The surface this nanobody covers is largely helical, with hydrophobic side chains lying among polar and charged ones. It belongs to a PadR family transcriptional regulator from a Chloroflexota bacterium.

The target sequence: MIYHLVIYGEKMKNSGRPLSEQTYFILLSLQSASKHGYAIVRDVQSLSKGRVTLSVSTLYTTLKRLLDDGWIRLLDEVSEGPGKPRKVYEITNKGGNILIAEIQRLDTLVSAARLRGVEGLA

The starting nanobody: QVQLQESGGGLVQPGGSLRLSCIASGRTLGLFVTGWFRQVPGKERTFVSGILNAGGNTYYVNSVKGRFTISRDRAKNTVYLQMNSLKPEDTAVYYCAAINIFTKKDYWGQGTQVTVSS

Co-folded model of the target and the binder:
Amino acid sequence: MIYHLVIYGEKMKNSGRPLSEQTYFILLSLQSASKHGYAIVRDVQSLSKGRVTLSVSTLYTTLKRLLDDGWIRLLDEVSEGPGKPRKVYEITNKGGNILIAEIQRLDTLVSAARLRGVEGLA
Amino acid sequence: QVQLQESGGGLVQPGGSLRLSCIASGRTLGLFVTGWFRQVPGKERTFVSGILNAGGNTYYVNSVKGRFTISRDRAKNTVYLQMNSLKPEDTAVYYCAAINIFTKKDYWGQGTQVTVSS
Repeated sequence: MIYHLVIYGEKMKNSGRPLSEQTYFILLSLQSASKHGYAIVRDVQSLSKGRVTLSVSTLYTTLKRLLDDGWIRLLDEVSEGPGKPRKVYEITNKGGNILIAEIQRLDTLVSAARLRGVEGLA
Repeated sequence: QVQLQESGGGLVQPGGSLRLSCIASGRTLGLFVTGWFRQVPGKERTFVSGILNAGGNTYYVNSVKGRFTISRDRAKNTVYLQMNSLKPEDTAVYYCAAINIFTKKDYWGQGTQVTVSS
């Protein structure tokens, strides 16, 4: 029991800086499975219930930043030459920790609203 | 909504090795802390090892450090416990547990027996 609380509390205390909604949903999509860019766009649209629709340019600009920051990485399915294979992206341990910190931040915001009795925040 | 199934238990001699597996279904484990607990008849279930699936951070009770290694495979939605240098004191039923980091709800497998005997 005590070990549950220690593991849980230590990793849940650190709230990071707010992520953009686009970055949040990209990381959330990748935490379940690695996938190529088209699949990310579709998953983000589904997860956001249609509110986030990523253009091709926005997607790949964001993915480049996430790669540069070390939050995601490319898997081995990249190759050179004509008929390029799809790049497959995977969340890293660093990216996973960033996502968890953001979920905790959002949970804190929702919890504060629920304390004030705001119904419908489900 | 998460179902956990352990496997890999058995009878082994002191100094031997076993690898436990915990396969999850219903939801991916990415937003869970997953771990192993063990129970000897007549005693309380005790923590063995845990992993924060999202970040890969690992935790161990002191008595197993250096002998046991927890890991996960995101693609297979599976958590493993590699148990080396087993001792008779490691004899127990081993349970896989997953705790949602958001809701704090926990889920448990049915257990797998590990017996270390000469």

Structures and outcomes here are computed, not measured, with each effect resting on how a predicted interface scores. Numbering runs sequentially along each chain and follows no antibody scheme. Every replacement is in the binder, whose binding loops are CDR1, CDR2 and CDR3. Each mutant is built on and compared with the baseline, the best design so far.

What does T28N+I101P+K104G do to the starting design? It brings a large predicted loss. Originally, CDR1's Thr28 rests against target Ser32, while CDR3's Ile101 and Lys104 meet target Ile100 and Tyr8. The mutant cannot be placed reliably. Proline restricts a backbone and glycine loosens it, so together they may distort CDR3.

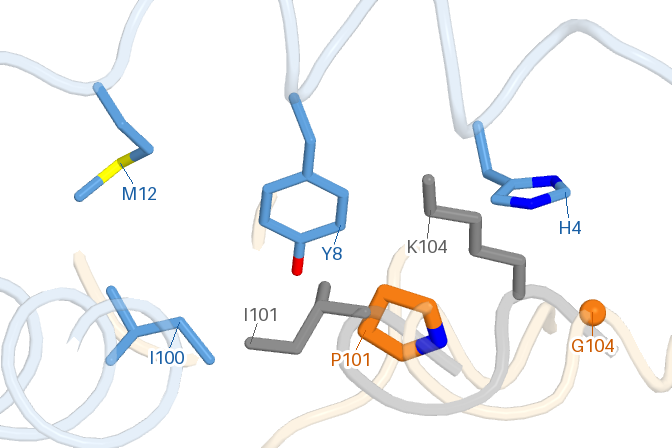
I101P and K104G near target Tyr8 and Ile100, with old side chains gray, new ones orange and target residues blue. These views use one predicted model apiece and draw its polar contacts as dashes; the discussion ignores those that don't recur across predictions.

How does L31T+V33Q+Y59W compare? It is far inferior by the score, with no dependable pose. In the baseline's CDR1, Leu31 lies against target Gln31 and Ile103, and Val33 against target Ile7. Making both polar plausibly weakens that packing, though the bulky tryptophan could also matter where CDR2's Tyr59 only grazes target Glu10.

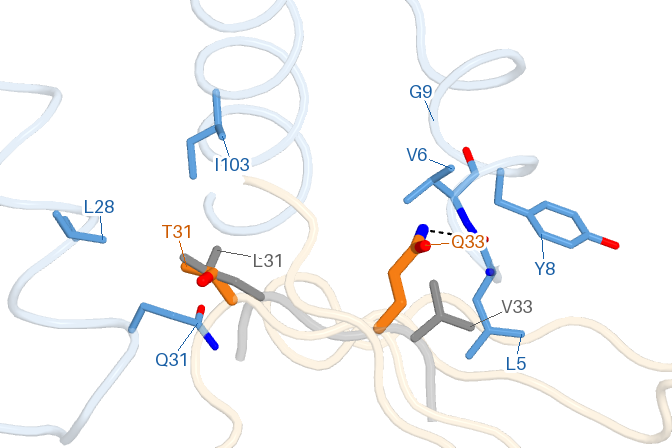
V33Q and L31T with target Val6, Gln31 and Ile103.

What follows from L52R+G55S+N57R, all in CDR2? The predicted loss is large, and the binder's position becomes uncertain. All three original residues lightly touch target Asn97. Two long, positively charged arginines may be hard to accommodate around this neutral helix residue.

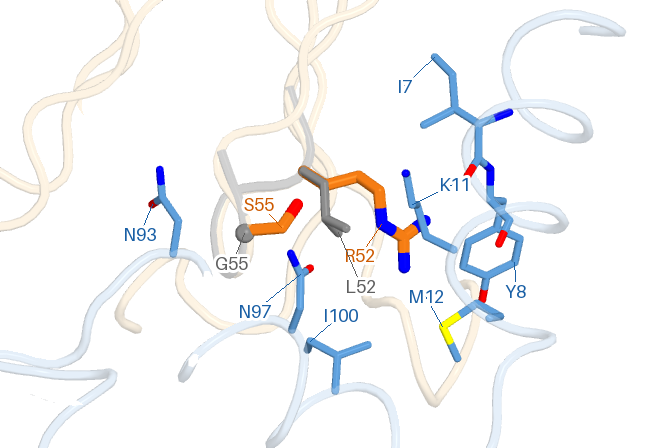
L52R and G55S overlaid on the baseline pose, near target Asn93 and Asn97.

Where does A54L+N100H+F102V stand? It is superior by the score and becomes the baseline, carrying all three replacements forward. In CDR2, Ala54 contacts target Gly96 and Ile100; leucine keeps both and reaches target Gln31, Ile91 and Leu99, apparently filling the space over the helix glycine. In CDR3, His100, like the asparagine before it, has no consistent partner, and Val102 only brushes target Ile103, giving up phenylalanine's packing there and on target Asp107. Framework Arg74 moves its hydrogen bond from target Asn93 to the backbone of target Ile91. Leu54 offers a plausible explanation, but its effect is not isolated.

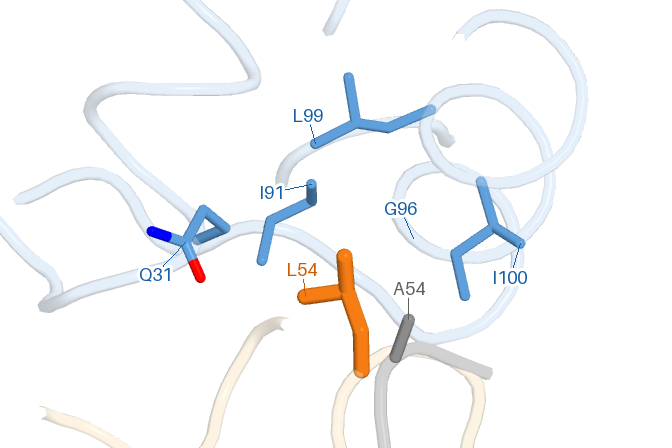
A54L among target Gln31, Ile91, Gly96, Leu99 and Ile100.

What happens with L54I+G55Q? The score rates it far inferior, and no trustworthy complex emerges. Isoleucine branches nearer the backbone than leucine and may fit poorly over target Gly96. Glutamine also adds bulk where binder Gly55 skims target Asn93, Asn97 and Ile100.

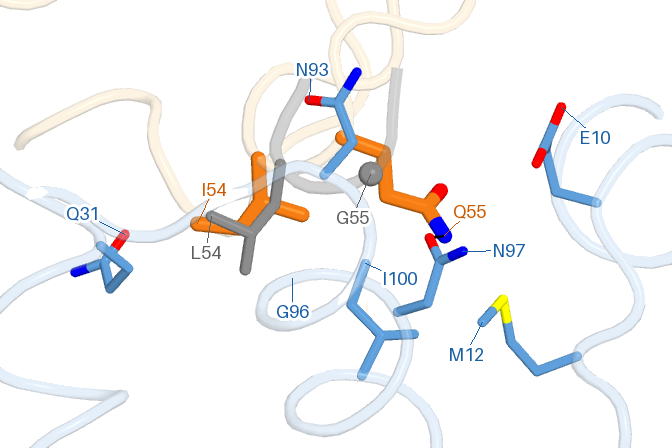
L54I and G55Q beside target Asn93, Gly96 and Ile100.

How does CDR1 respond to T28S+G30L+L31M? A large predicted loss results. The baseline loop meets target Ser32 through Thr28 and target Gln31 mainly through Leu31, but the mutant's contacts are uncertain. Serine and methionine are fairly conservative choices, whereas leucine in place of glycine could reshape the loop.

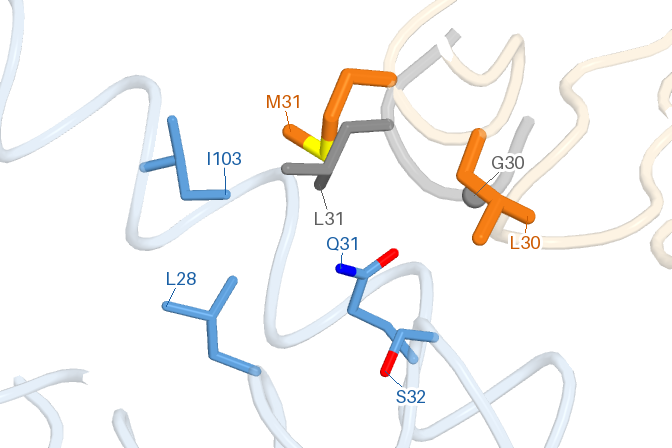
L31M and G30L near target Leu28, Gln31 and Ser32.

What is the effect of L54R+G55D+G56S? This mutant is far inferior by the score and lacks a convincing placement. Arginine puts a charge where binder Leu54 meets the hydrocarbon of target Ile91, Leu99 and Ile100, probably a poor match. Losing both glycines may also strain the CDR2 turn.

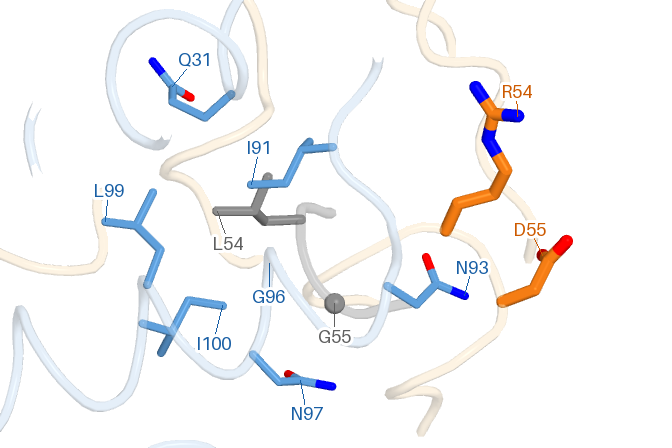
L54R and G55D overlaid on the baseline pose, with target Ile91, Asn93 and Ile100.

How does L54M+I101V fare? It gives a predicted loss. Met54 retains target Gln31, Gly96 and Ile100 but misses target Ile91 and Leu99, suggesting that leucine's forked tip fits better. Val101 still meets target Ile100, and its backbone gains a hydrogen bond to target Gln104. Neither this nor new packing by binder Phe37 and Val102 makes up the difference.

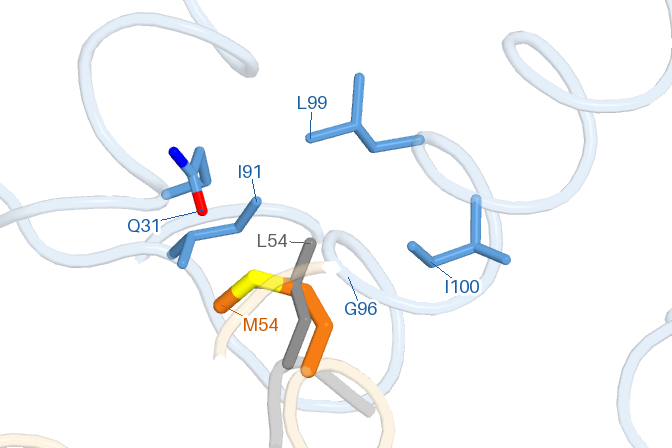
L54M with target Gln31, Ile91, Gly96 and Leu99.

What about T28N+G55S+I101P, one replacement in each loop? The predicted loss is large, with no credible arrangement of the chains. Serine could crowd the approach of binder Gly55 to target Asn93 and Asn97, and proline could disturb packing on target Ile100. T28N and I101P also appear together in the first mutant, so their effects remain entangled.

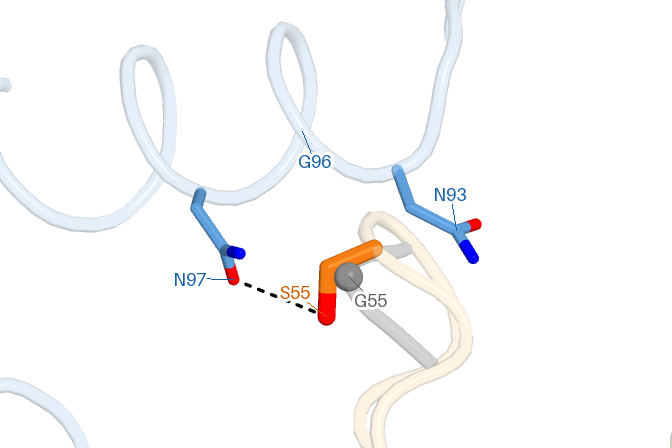
G55S beside target Asn93, Gly96 and Asn97.

Which way does L31D+L54F+G56P move the design? It comes out far inferior by the score, its pose unresolved. Aspartate puts a charge in place of the leucine against target Gln31, a rigid phenyl ring may not suit the space by target Ile91 and Leu99, and proline constrains CDR2 near target Asn93.

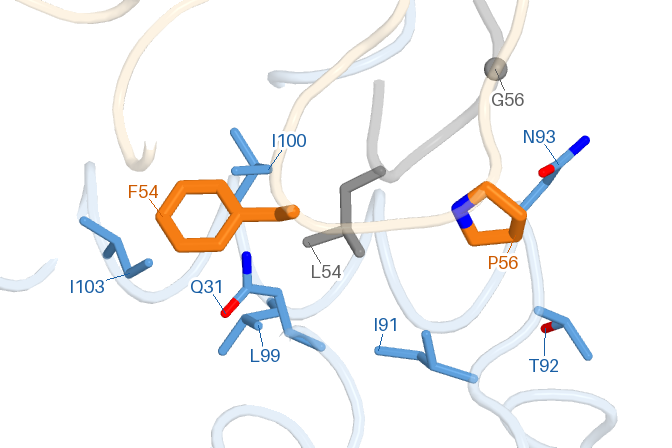
L54F and G56P near target Ile91, Asn93 and Leu99.

What comes of L31I+L54G+I99L? The outcome is a large predicted loss, without a reliable complex to inspect. Glycine deletes the side chain spanning target Gln31, Ile91 and Ile100, presumably leaving a gap. The isomer swaps at binder positions 31 and 99 preserve hydrophobicity but change shape, and may contribute.

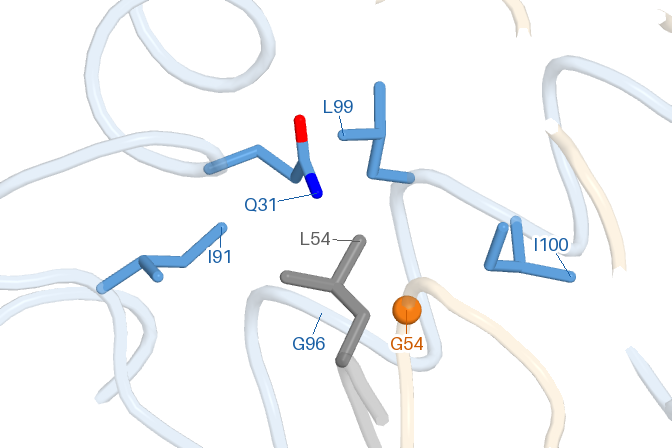
L54G with target Gln31, Ile91 and Ile100.

How does G30R+N57H+Y59F rate? By the score, it is inferior. Three residues with little or no contact become engaged: Arg30 hydrogen-bonds to the backbone of target Gln31, His57 meets target Met12, and Phe59 covers target Val6, Ile7, Glu10 and Met12. Binder Lys104 also gains a salt bridge to target Asp107. However, the binder shifts, its Leu54 losing target Ile91 and Leu99 and its Arg74 losing the bond to target Ile91, which may outweigh the additions.

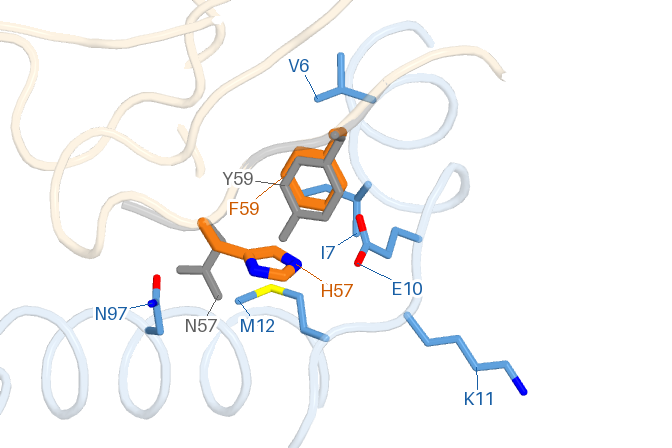
Y59F and N57H near target Val6, Glu10 and Met12, with the old binder overlaid on the new pose.

What does L31D+Y59I yield? It yields a large predicted loss and an uncertain orientation. Binder Tyr59 has no steady contact to lose, which casts suspicion on exchanging the leucine against target Gln31 for a short, charged aspartate. An effect of the isoleucine cannot be excluded.

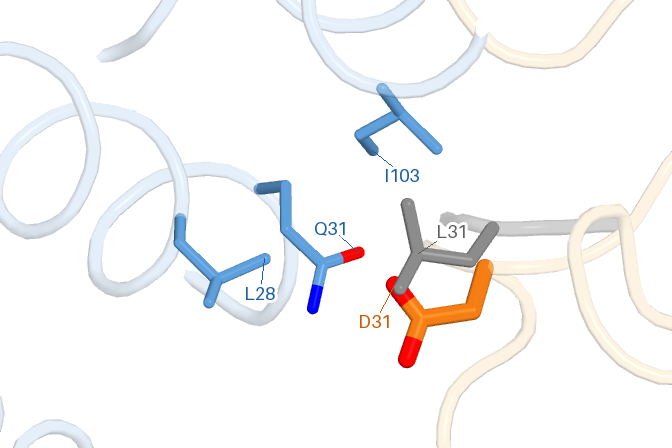
L31D overlaid on the baseline pose, beside target Leu28, Gln31 and Ile103.

And Y59V+I101Y+K104W? This combination is far inferior by the score. Val59 and Trp104, at previously unengaged positions, reach target Tyr8 and Val6 respectively. Tyr101 keeps isoleucine's contact with target Ile100 and adds hydrogen bonds to target Gln104 and the backbone of target Gly9. These added contacts do not explain the result.

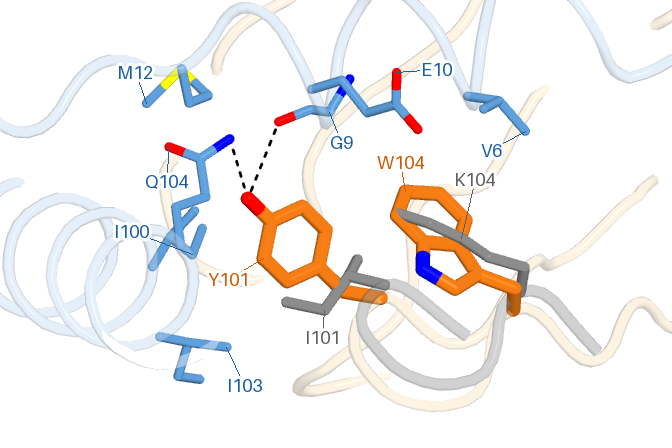
I101Y and K104W with target Val6, Gly9, Ile100 and Gln104.

Where does L31N+N57G+Y59Q land? It registers a large predicted loss, and its placement is doubtful. Binder Leu31 again gives way to a polar residue, perhaps weakening the packing on target Gln31. In CDR2, glycine removes a light touch on target Met12 and Asn97 and may loosen the loop.

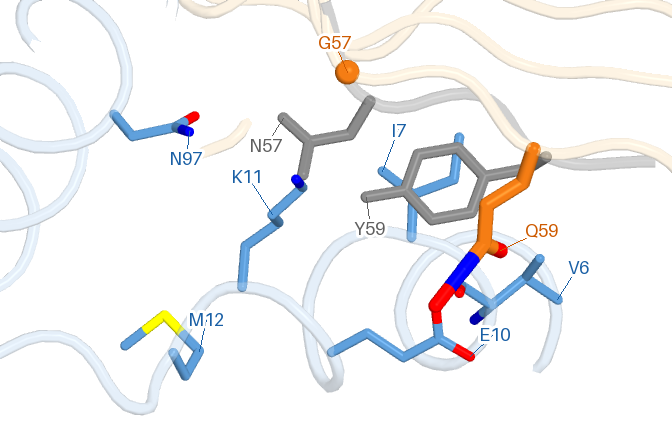
Y59Q and N57G near target Glu10, Met12 and Asn97.

What is the result of L31G+V33A? The mutant scores as far inferior, with no settled pose. Both replacements trim hydrophobic side chains from CDR1. Leu31 can no longer lean on target Gln31, while Val33, though lacking a steady target contact in this baseline, might support the loop itself.

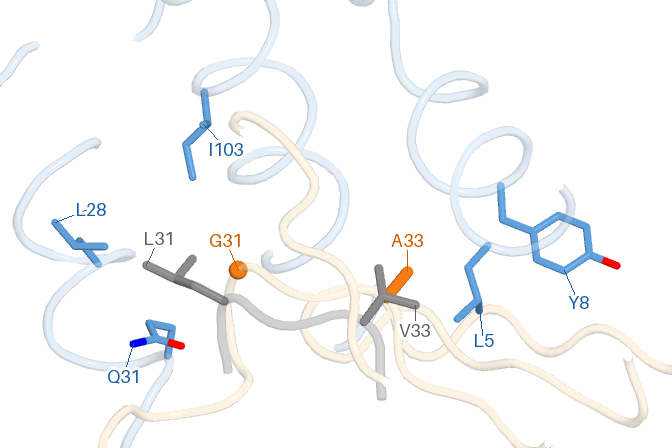
V33A and L31G with target Leu5, Tyr8 and Gln31.

How does G30S+G56R+I99F turn out? The prediction is a large loss. Where the glycines make only faint contact, Ser30 hydrogen-bonds to the backbone of target Gln31 and Arg56 lies against target Asn93; Phe99 just reaches target Tyr3. The binder moves, separating its Phe37 from target Met1, its Leu54 from target Ile91 and its Arg72 from a hydrogen bond with target Asn93. Added bulk may be displacing established contacts.

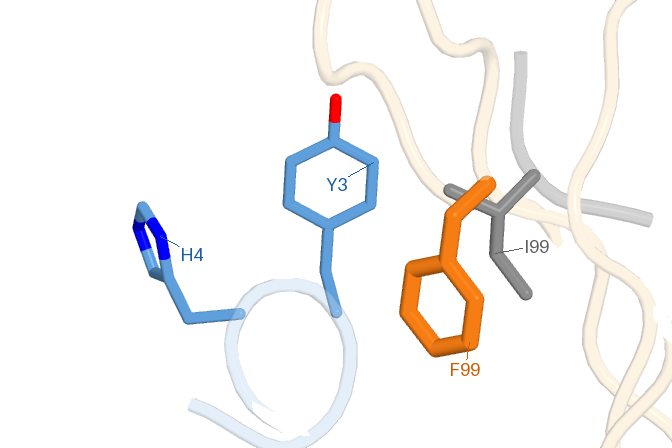
I99F beside target Tyr3 and His4.

What does Y59V+I99V do? It produces a predicted gain, and both valines enter the baseline. Neither original residue has a steady partner, but in a shifted pose Val59 meets target Val6, and Val99 meets target Ile2 and Tyr3. Binder Val33 now touches all three. Smaller hydrophobic side chains may let the target's N-terminal helix settle closer. Since Y59V also occurs in a far inferior mutant, the credit belongs to the pair in this context.

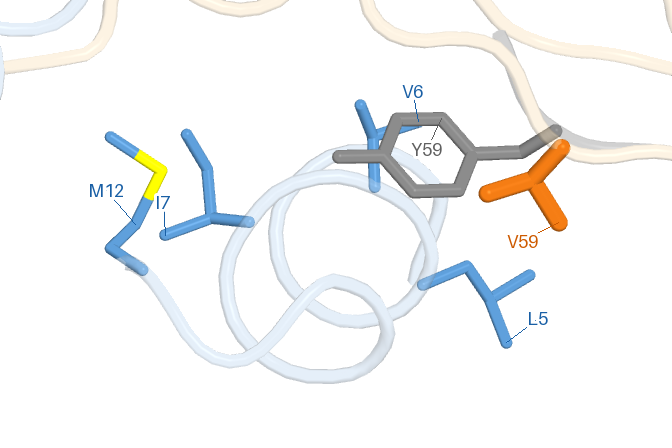
Y59V with target Leu5, Val6, Ile7 and Met12.

How does L52I+N53F+D106E compare? It is superior by the score, and all three replacements are kept. In CDR2, Ile52 retains leucine's contact with target Ile7 and trades target Ile100 for Met12, while position 53 stays unengaged. CDR3's Glu106 grazes target Met1, where aspartate has no steady contact. Binder Phe47 gains target Val6 and binder Val59 gains target Gly9, although binder Val33 loses target Ile2. A better fit along the N-terminal helix is plausible, but no single replacement can be credited.

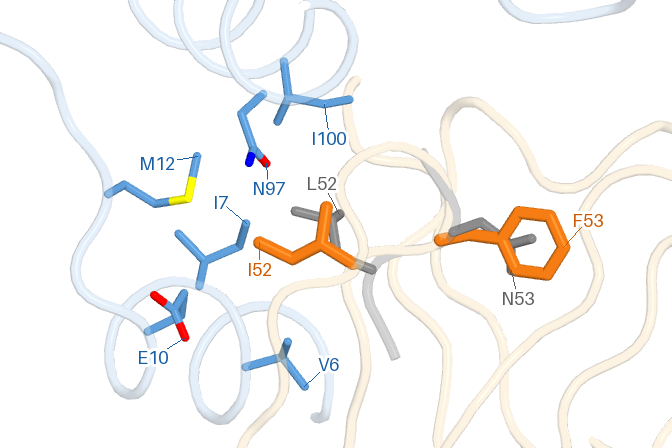
L52I and N53F near target Ile7, Met12 and Ile100.

This mutant is the best overall, far superior to the start by the score, and its predicted interface is confident. It carries L52I+N53F+A54L+Y59V+I99V+N100H+F102V+D106E.

Its sequence: QVQLQESGGGLVQPGGSLRLSCIASGRTLGLFVTGWFRQVPGKERTFVSGIIFLGGNTVYVNSVKGRFTISRDRAKNTVYLQMNSLKPEDTAVYYCAAVHIVTKKEYWGQGTQVTVSS

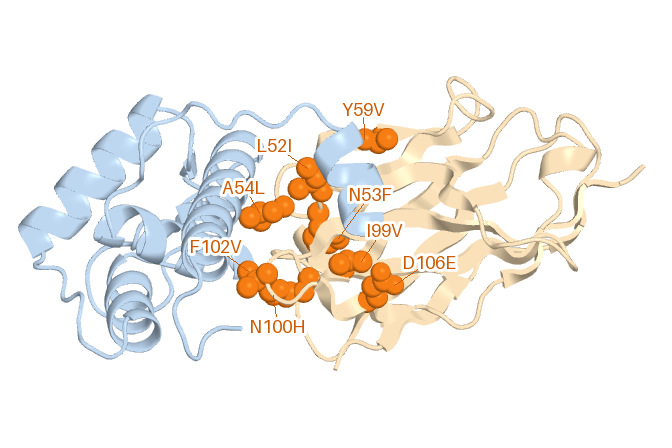
The whole final complex, with the target pale blue, the binder pale orange and side chains that differ from the start as orange spheres.

The predictions favor a binder that covers two hydrophobic patches. Against the target's N-terminal helix, they favor compact aliphatic side chains: the binder's Val33, Ile52, Val59 and Val99, supported by framework Phe37 and Phe47. Over target Ile91, Gly96 and Ile100, they favor leucine at binder position 54, with binder Leu31 on nearby target Gln31. Binder Ile101 links the patches through target Tyr3, Ile100 and Ile103. Polar side chains complete the modelled interface: binder Asn57 hydrogen-bonds to target Glu10 and Asn97, framework Arg72 and Arg74 bond to target Asn93 and the Ile91 backbone respectively, and binder Lys104 pairs with target Asp107.

Although every mutant combines replacements, the predictions argue against replacing the binder's Leu31, Leu54, Gly55 or Gly56, putting proline at its position 101, or adding large aromatics to the target-facing part of CDR3. They favor a close fit on both patches at once over simply adding contacts.